Scientist: A glycine lies exposed among lysines on a helix of our target, a DUF3842 family protein from Anaerococcus.

The target sequence is: MKIVVIDGQGGSIGASLVSKIKKENLDALVYGLGTNYFSSKAMKKAGADIIATGENAIVVNVKDCDYILGTTGIVITNSLHGEISKKIAKAIGKSEATRILIPFDCCKTLIVSKEKPSIEELLDEAVSVLVNLAKEKGPNLSPDLCK

The starting minibinder, 94 residues long, is: GYIFELVGEEPLSDDSEVEVYDKGSGRLVGVAFVDVDEENGKARLYAAPIEQVSPNILVIRGSFVLELDLDDIDLTSPEFVQFFYDVVRDWLDQ

Structure prediction before any mutation:
Amino acid sequence: MKIVVIDGQGGSIGASLVSKIKKENLDALVYGLGTNYFSSKAMKKAGADIIATGENAIVVNVKDCDYILGTTGIVITNSLHGEISKKIAKAIGKSEATRILIPFDCCKTLIVSKEKPSIEELLDEAVSVLVNLAKEKGPNLSPDLCK
Amino acid sequence: GYIFELVGEEPLSDDSEVEVYDKGSGRLVGVAFVDVDEENGKARLYAAPIEQVSPNILVIRGSFVLELDLDDIDLTSPEFVQFFYDVVRDWLDQ
């Protein structure tokens, strides 16, 4: 099973995701893909099995993975203060992987909520979603989505 | 219903992205874009429906795609923009 974590800027969200995923002891390779070296290095330090940096690395590695994790911004062109290029957002949008998104930089998610969860709660929730989905489908099953 | 928000400027191009919100809740329910392949004379309309699977986490399980011949469409026309939104709406209503 191939799990891809995508982050930019300082890579703190990506690093926390990688660390939490590795603690679940899934039968998986965890890729830390950074838009810049600081973010990919942070994910390596957090325990990513493989890291790579830059637009082409992200475009290539999202084509053949089972899961992609990151903030909602990773599917939106020019998010993360411009670090998500058009090519990155499109490659993630075209991917057949299940994409698990944390609405951290999307203002619409919490408009109706008077109380916001902490970033740690959001990250724990995202990893719980990943674990549940991985148990339901298994590493070799292609999802048969309505198309 | 839905609110379609174009990120960027008209007319539609290979750089265009559309955020789709549920009108009642205001939540992001999809992202749509056009992929233009001039070398092969094709345009591909994509929409990724976004599901909320837990109190805060969103999931995209797959994407809808429609391939069109560039000779059959005018990406710059307001009629094409409306067609694109109609296609995305139909996909999200499934």

How do they meet?

Colleague: The structures are computer models, and every effect on binding is predicted from them rather than measured. That glycine is the target's G93, flanked by K90 and K94, and binder F33 lies across them. The binder's fifth strand pairs with the target strand carrying R99 and L101, while the preceding binder loop rests against the helix bearing E125.

Scientist: What does L to E at position 58 do in that fifth strand?

Colleague: It ranks lower than the start. Both residues make the same backbone hydrogen bond with target L101, so the contacts don't explain the drop. Glutamate may simply suit a strand less well.

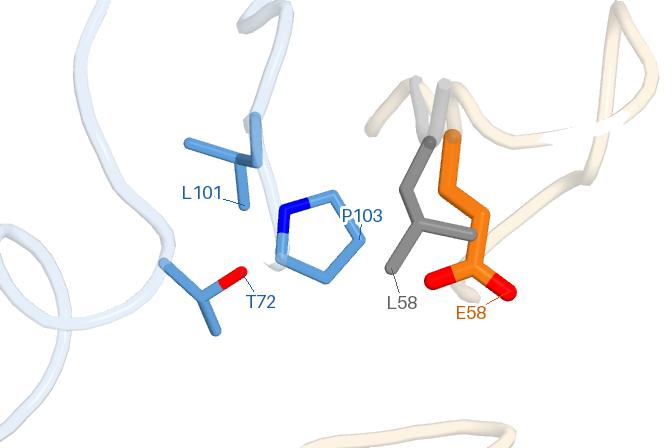
L to E at position 58, with the old side chain gray, the new one orange, and target T72, L101 and P103 blue. The close-ups each come from a single predicted structure, whose polar contacts are dashed; the description keeps to bonds found in a majority of the models.

Scientist: And N to L at loop position 56?

Colleague: That is expected to hurt badly. Asparagine nestles against target P117, L122 and E125 and hydrogen bonds to E125. With leucine, the binder cannot be placed reliably, which suggests that the polar side chain helps anchor this loop.

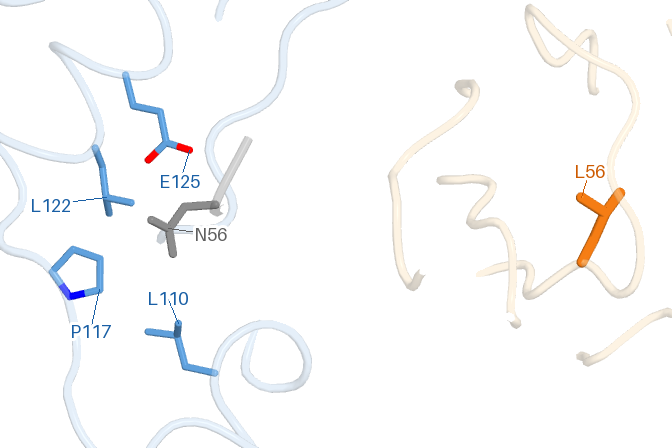
N to L at position 56, overlaid on the earlier design's pose, with target L110, P117, L122 and E125.

Scientist: How about L to F at position 28, in another loop?

Colleague: The ranking hardly moves, so leucine stays. It has no lasting contact, whereas phenylalanine reaches target V75 and I76. Extra hydrophobic contact does not automatically improve a design.

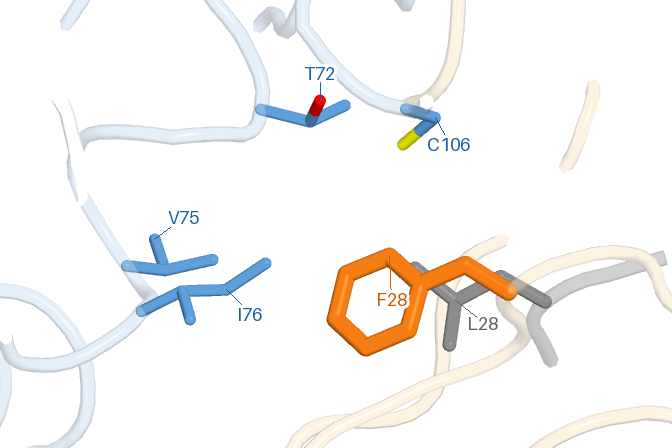
L to F at position 28, with target T72, V75, I76 and C106.

Scientist: What comes of Y to R at position 21, on the second strand?

Colleague: It ranks about level. Tyrosine leans on target K108 and arginine only grazes it, so that packing seems to contribute little.

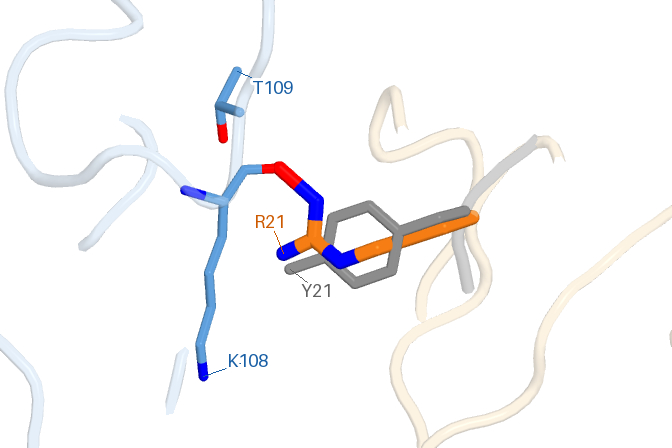
Y to R at position 21, with target K108 and T109.

Scientist: On the third strand, what about V to N at position 31?

Colleague: This substitution ranks lower. Valine has no persistent target contact, and the asparagine variant has no dependable modelled position. A polar side chain might unsettle the binder's own sheet, but that is conjecture.

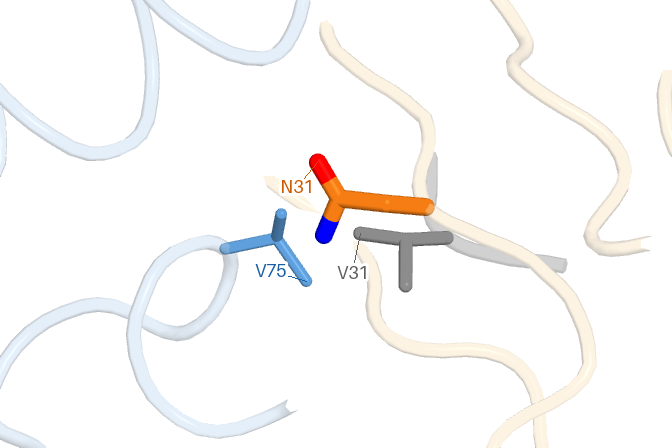
V to N at position 31, with target V75.

Scientist: And F to Y at position 33, along the same strand?

Colleague: It is essentially a tie, leaving the start as the best design so far. Tyrosine keeps the ring against target K90 and G93, loses the packing on K94, and hydrogen bonds to the backbone of V75 and A89. Those bonds may only repay the cost of taking a hydroxyl out of water.

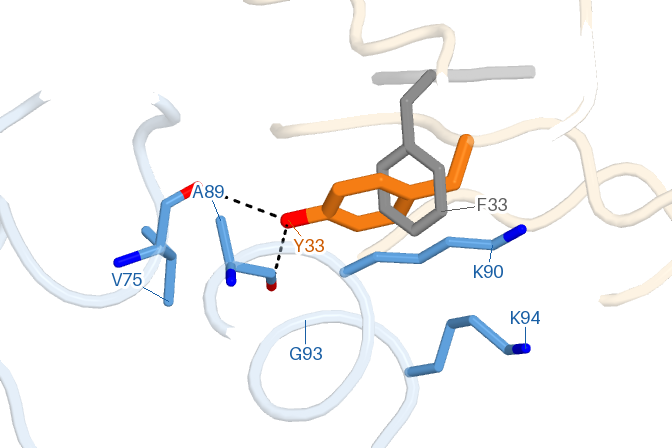
F to Y at position 33, with target V75, A89, K90, G93 and K94.

Scientist: How does E to Q at position 17, on the second strand, fare?

Colleague: It ranks far higher and is carried forward. Glutamate touches target I76 and hydrogen bonds to T77, including its backbone. Glutamine keeps the T77 bonds and adds one to the backbone of V75. Elsewhere, binder E19 picks up I76, while binder D35 stops packing against K94. An amide can donate a hydrogen bond, but the benefit may come from removing a charge beside a largely hydrophobic patch.

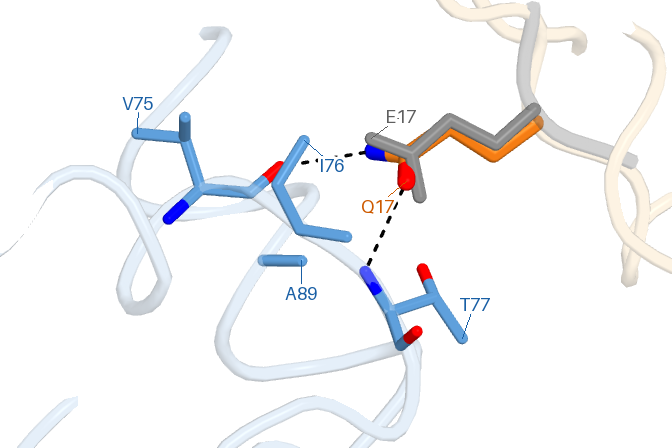
E to Q at position 17, with target V75, I76, T77 and A89.

Scientist: With Q17 in place, what does I to W at position 60 do?

Colleague: It is expected to hurt a great deal. Tryptophan preserves this fifth-strand position's backbone bond to target R99 and its packing on R99 and L101, and even reaches V75. The contacts don't account for the loss, though the bulky ring may strain the fit.

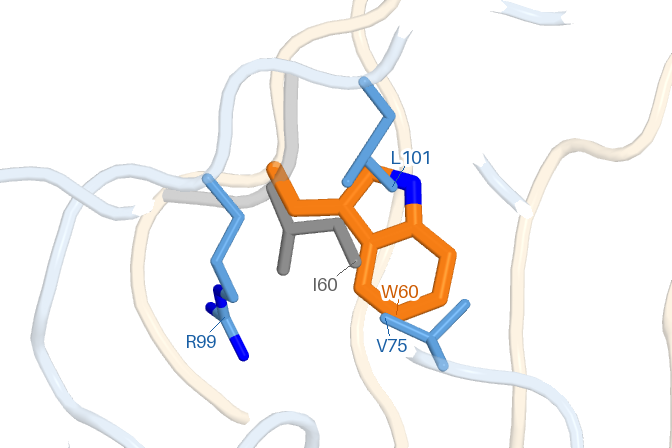
I to W at position 60, with target V75, R99 and L101.

Scientist: What about D to A at position 35, on the third strand?

Colleague: Alanine ranks lower. Aspartate forms salt bridges with target K90 and K94, while alanine scarcely reaches K90. This positive patch appears to favor a negative partner.

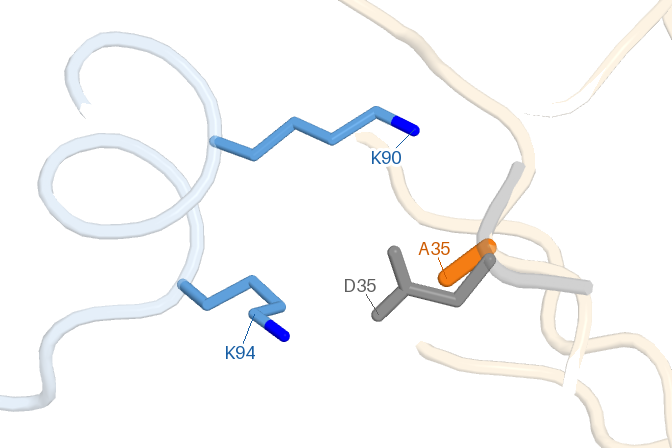
D to A at position 35, with target K90 and K94.

Scientist: And I to N at loop position 57?

Colleague: The design ranks far lower. Isoleucine fits among target I102, E125, A126 and V129. Asparagine hydrogen bonds to E125 and the A126 backbone but gives up I102, and binder S54 loses its hold on E125. Polar bonds seem a poor substitute for hydrophobic packing here.

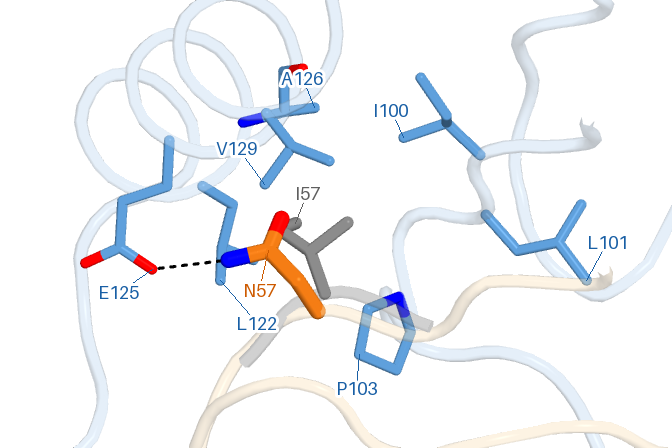
I to N at position 57, with target I100, L101, P103, L122, E125, A126 and V129.

Scientist: What happens with D to P at position 35?

Colleague: Proline is expected to hurt severely. The salt bridges to target K90 and K94 disappear, as does the bond from binder V34's backbone to K90. Besides removing the charge, proline probably distorts the strand.

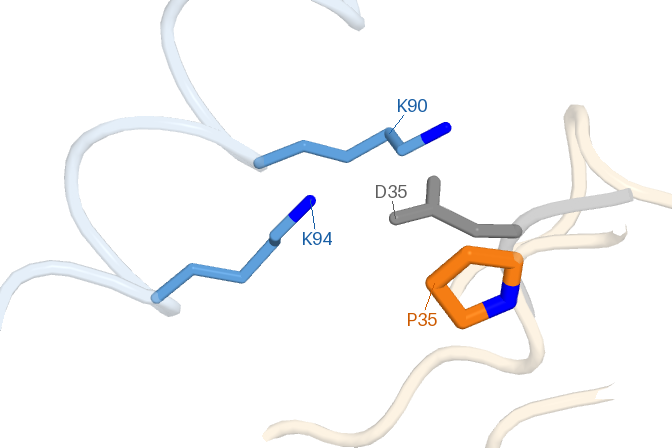
D to P at position 35, with target K90 and K94.

Scientist: On the fourth strand, how does A to N at position 48 do?

Colleague: It ranks higher and joins Q17 in the best design so far. Alanine only brushes target G93, whereas asparagine settles against it and hydrogen bonds to its backbone. Glycine has no side chain to shield that backbone, which plausibly lets the amide in. Binder E19 and D35 also gain packing on target K108 and K94, respectively.

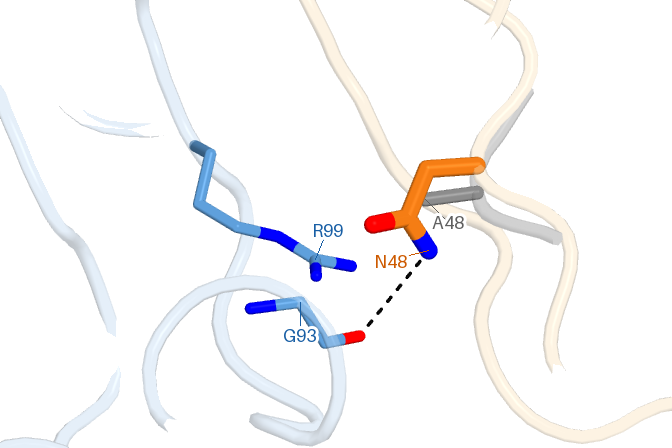
A to N at position 48, with target G93 and R99.

Scientist: From there, what about I to F at position 57?

Colleague: That round ranks much lower. The ring keeps target I102, A126 and V129 and trades E125 for I100 and L101. Binder S54 loses its packing on E125, and binder N56 loses its backbone bond there. With asparagine also ranking poorly, the pocket seems to select for both size and hydrophobicity.

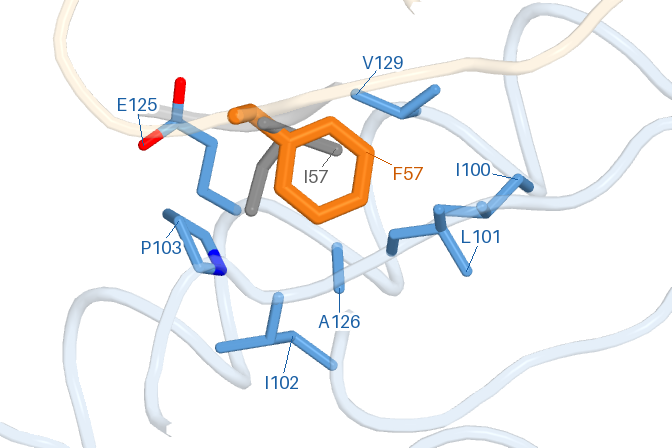
I to F at position 57, with target I100, L101, I102, P103, E125, A126 and V129.

Scientist: And Y to E at position 21?

Colleague: No real change is expected. Tyrosine only skims target K108 in this design, and glutamate finds no stable partner despite that lysine's opposite charge. Aromatic, positive and negative side chains all fare similarly here.

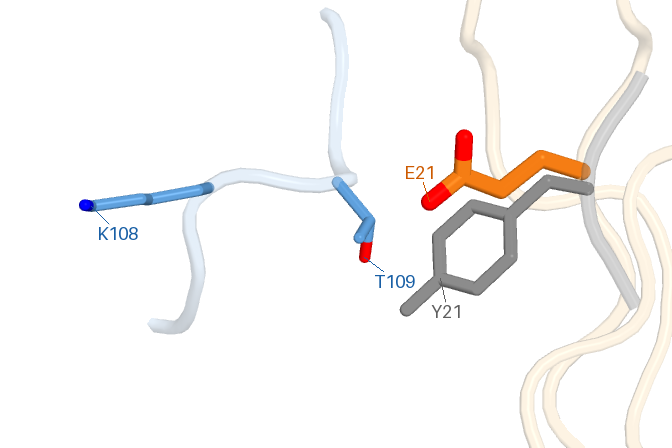
Y to E at position 21, with target K108 and T109.

Scientist: What does L to R at position 28 do?

Colleague: It comes out about even and is not kept. Leucine lightly touches target I76 and T109. Arginine rests more fully on I76, but binder Q17 loses a hydrogen bond to T77, and binder E19 its packing on K108. The gains and losses may cancel.

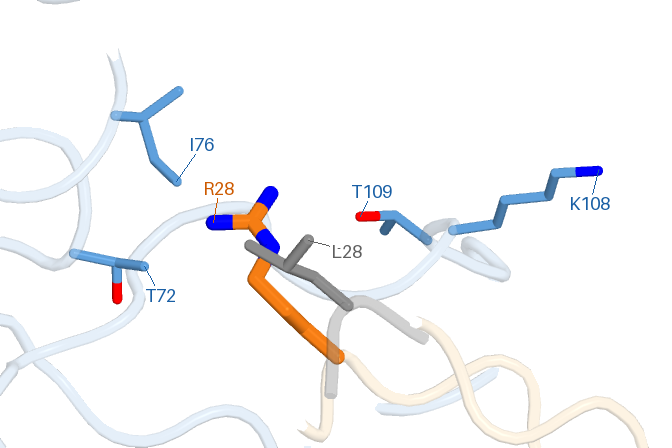
L to R at position 28, with target T72, I76, K108 and T109.

Scientist: How about N to S at position 48?

Colleague: Serine ranks far lower. The hydrogen bond and packing at target G93 give way to glancing contact with G93 and R99. Like alanine, serine is probably too short, so polarity alone seems insufficient.

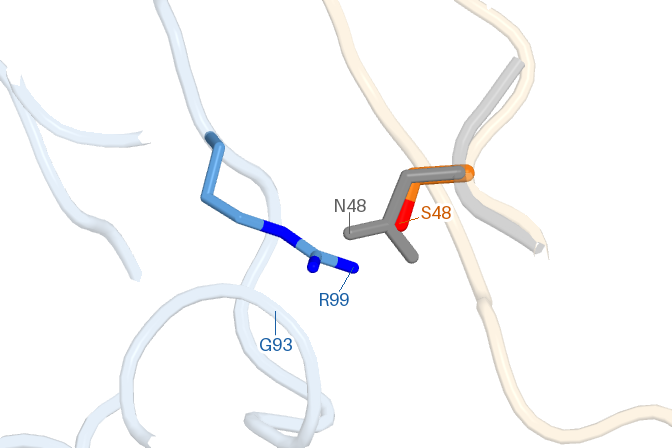
N to S at position 48, with target G93 and R99.

Scientist: On the second strand, what comes of E to L at position 19?

Colleague: It is expected to help, and is carried forward with Q17 and N48. Glutamate lies against target K108 and forms a salt bridge with it, while leucine packs against I76 instead. Covering that hydrophobic side chain may be worth more than a charge pair that competes with water.

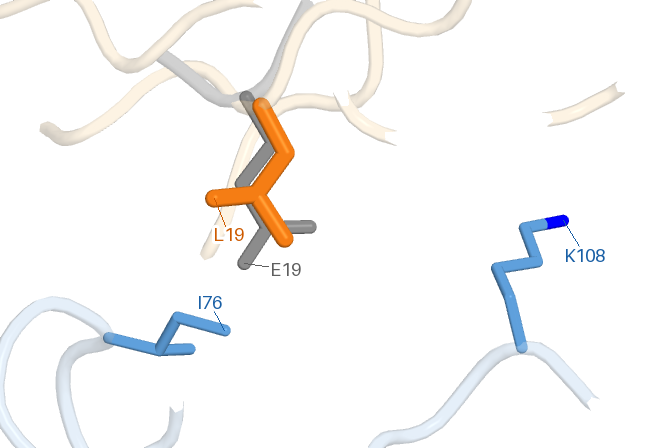
E to L at position 19, with target I76 and K108.

Scientist: And Q to V at position 17?

Colleague: The two rank about equally, so glutamine stays. Valine keeps the contact with target I76 but loses the backbone bonds to V75 and T77. Other contacts shift too, with binder V31 now meeting V75. This suggests that glutamine's advantage over glutamate owes more to shedding the charge than to hydrogen bonding.

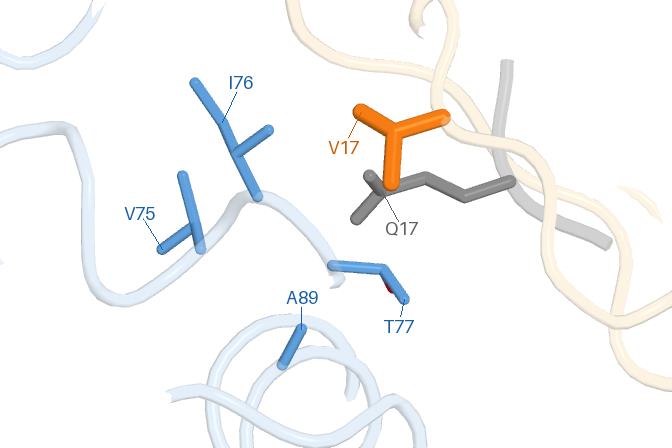
Q to V at position 17, with target V75, I76, T77 and A89.

Scientist: Which design is best overall?

Colleague: The one combining E to Q at position 17, E to L at position 19 and A to N at position 48. It ranks far higher than the start, and its interface is predicted with confidence.

Its sequence is: GYIFELVGEEPLSDDSQVLVYDKGSGRLVGVAFVDVDEENGKARLYANPIEQVSPNILVIRGSFVLELDLDDIDLTSPEFVQFFYDVVRDWLDQ

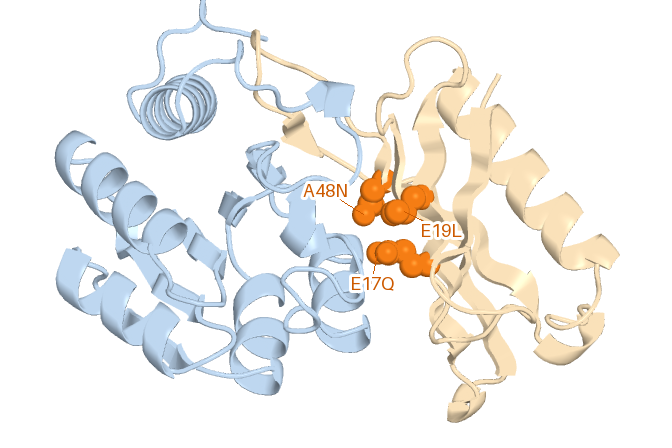
The final complex, with the target pale blue, the binder pale orange, and side chains that differ from the start as orange spheres.

Scientist: So what does this target want from a binder?

Colleague: The predictions favor a strand paired with target R99 and L101, carrying binder L58 and I60. Just before it, they favor N56 bonding to target E125 and a medium-sized hydrophobic residue, I57, between target I102 and V129.

On the lysine-rich helix, they favor an aromatic ring at binder position 33, an aspartate at 35 for target K90 and K94, and an amide at 48 that reaches the backbone of G93. Near target I76, they prefer uncharged side chains: glutamine or valine at 17, and leucine at 19. Binder positions 21 and 28 tolerate every substitution tried.

They argue against large rings at 57 or 60, asparagine at 31 or 57, leucine at 56, glutamate at 17 or 58, short side chains at 48, and alanine or especially proline at 35.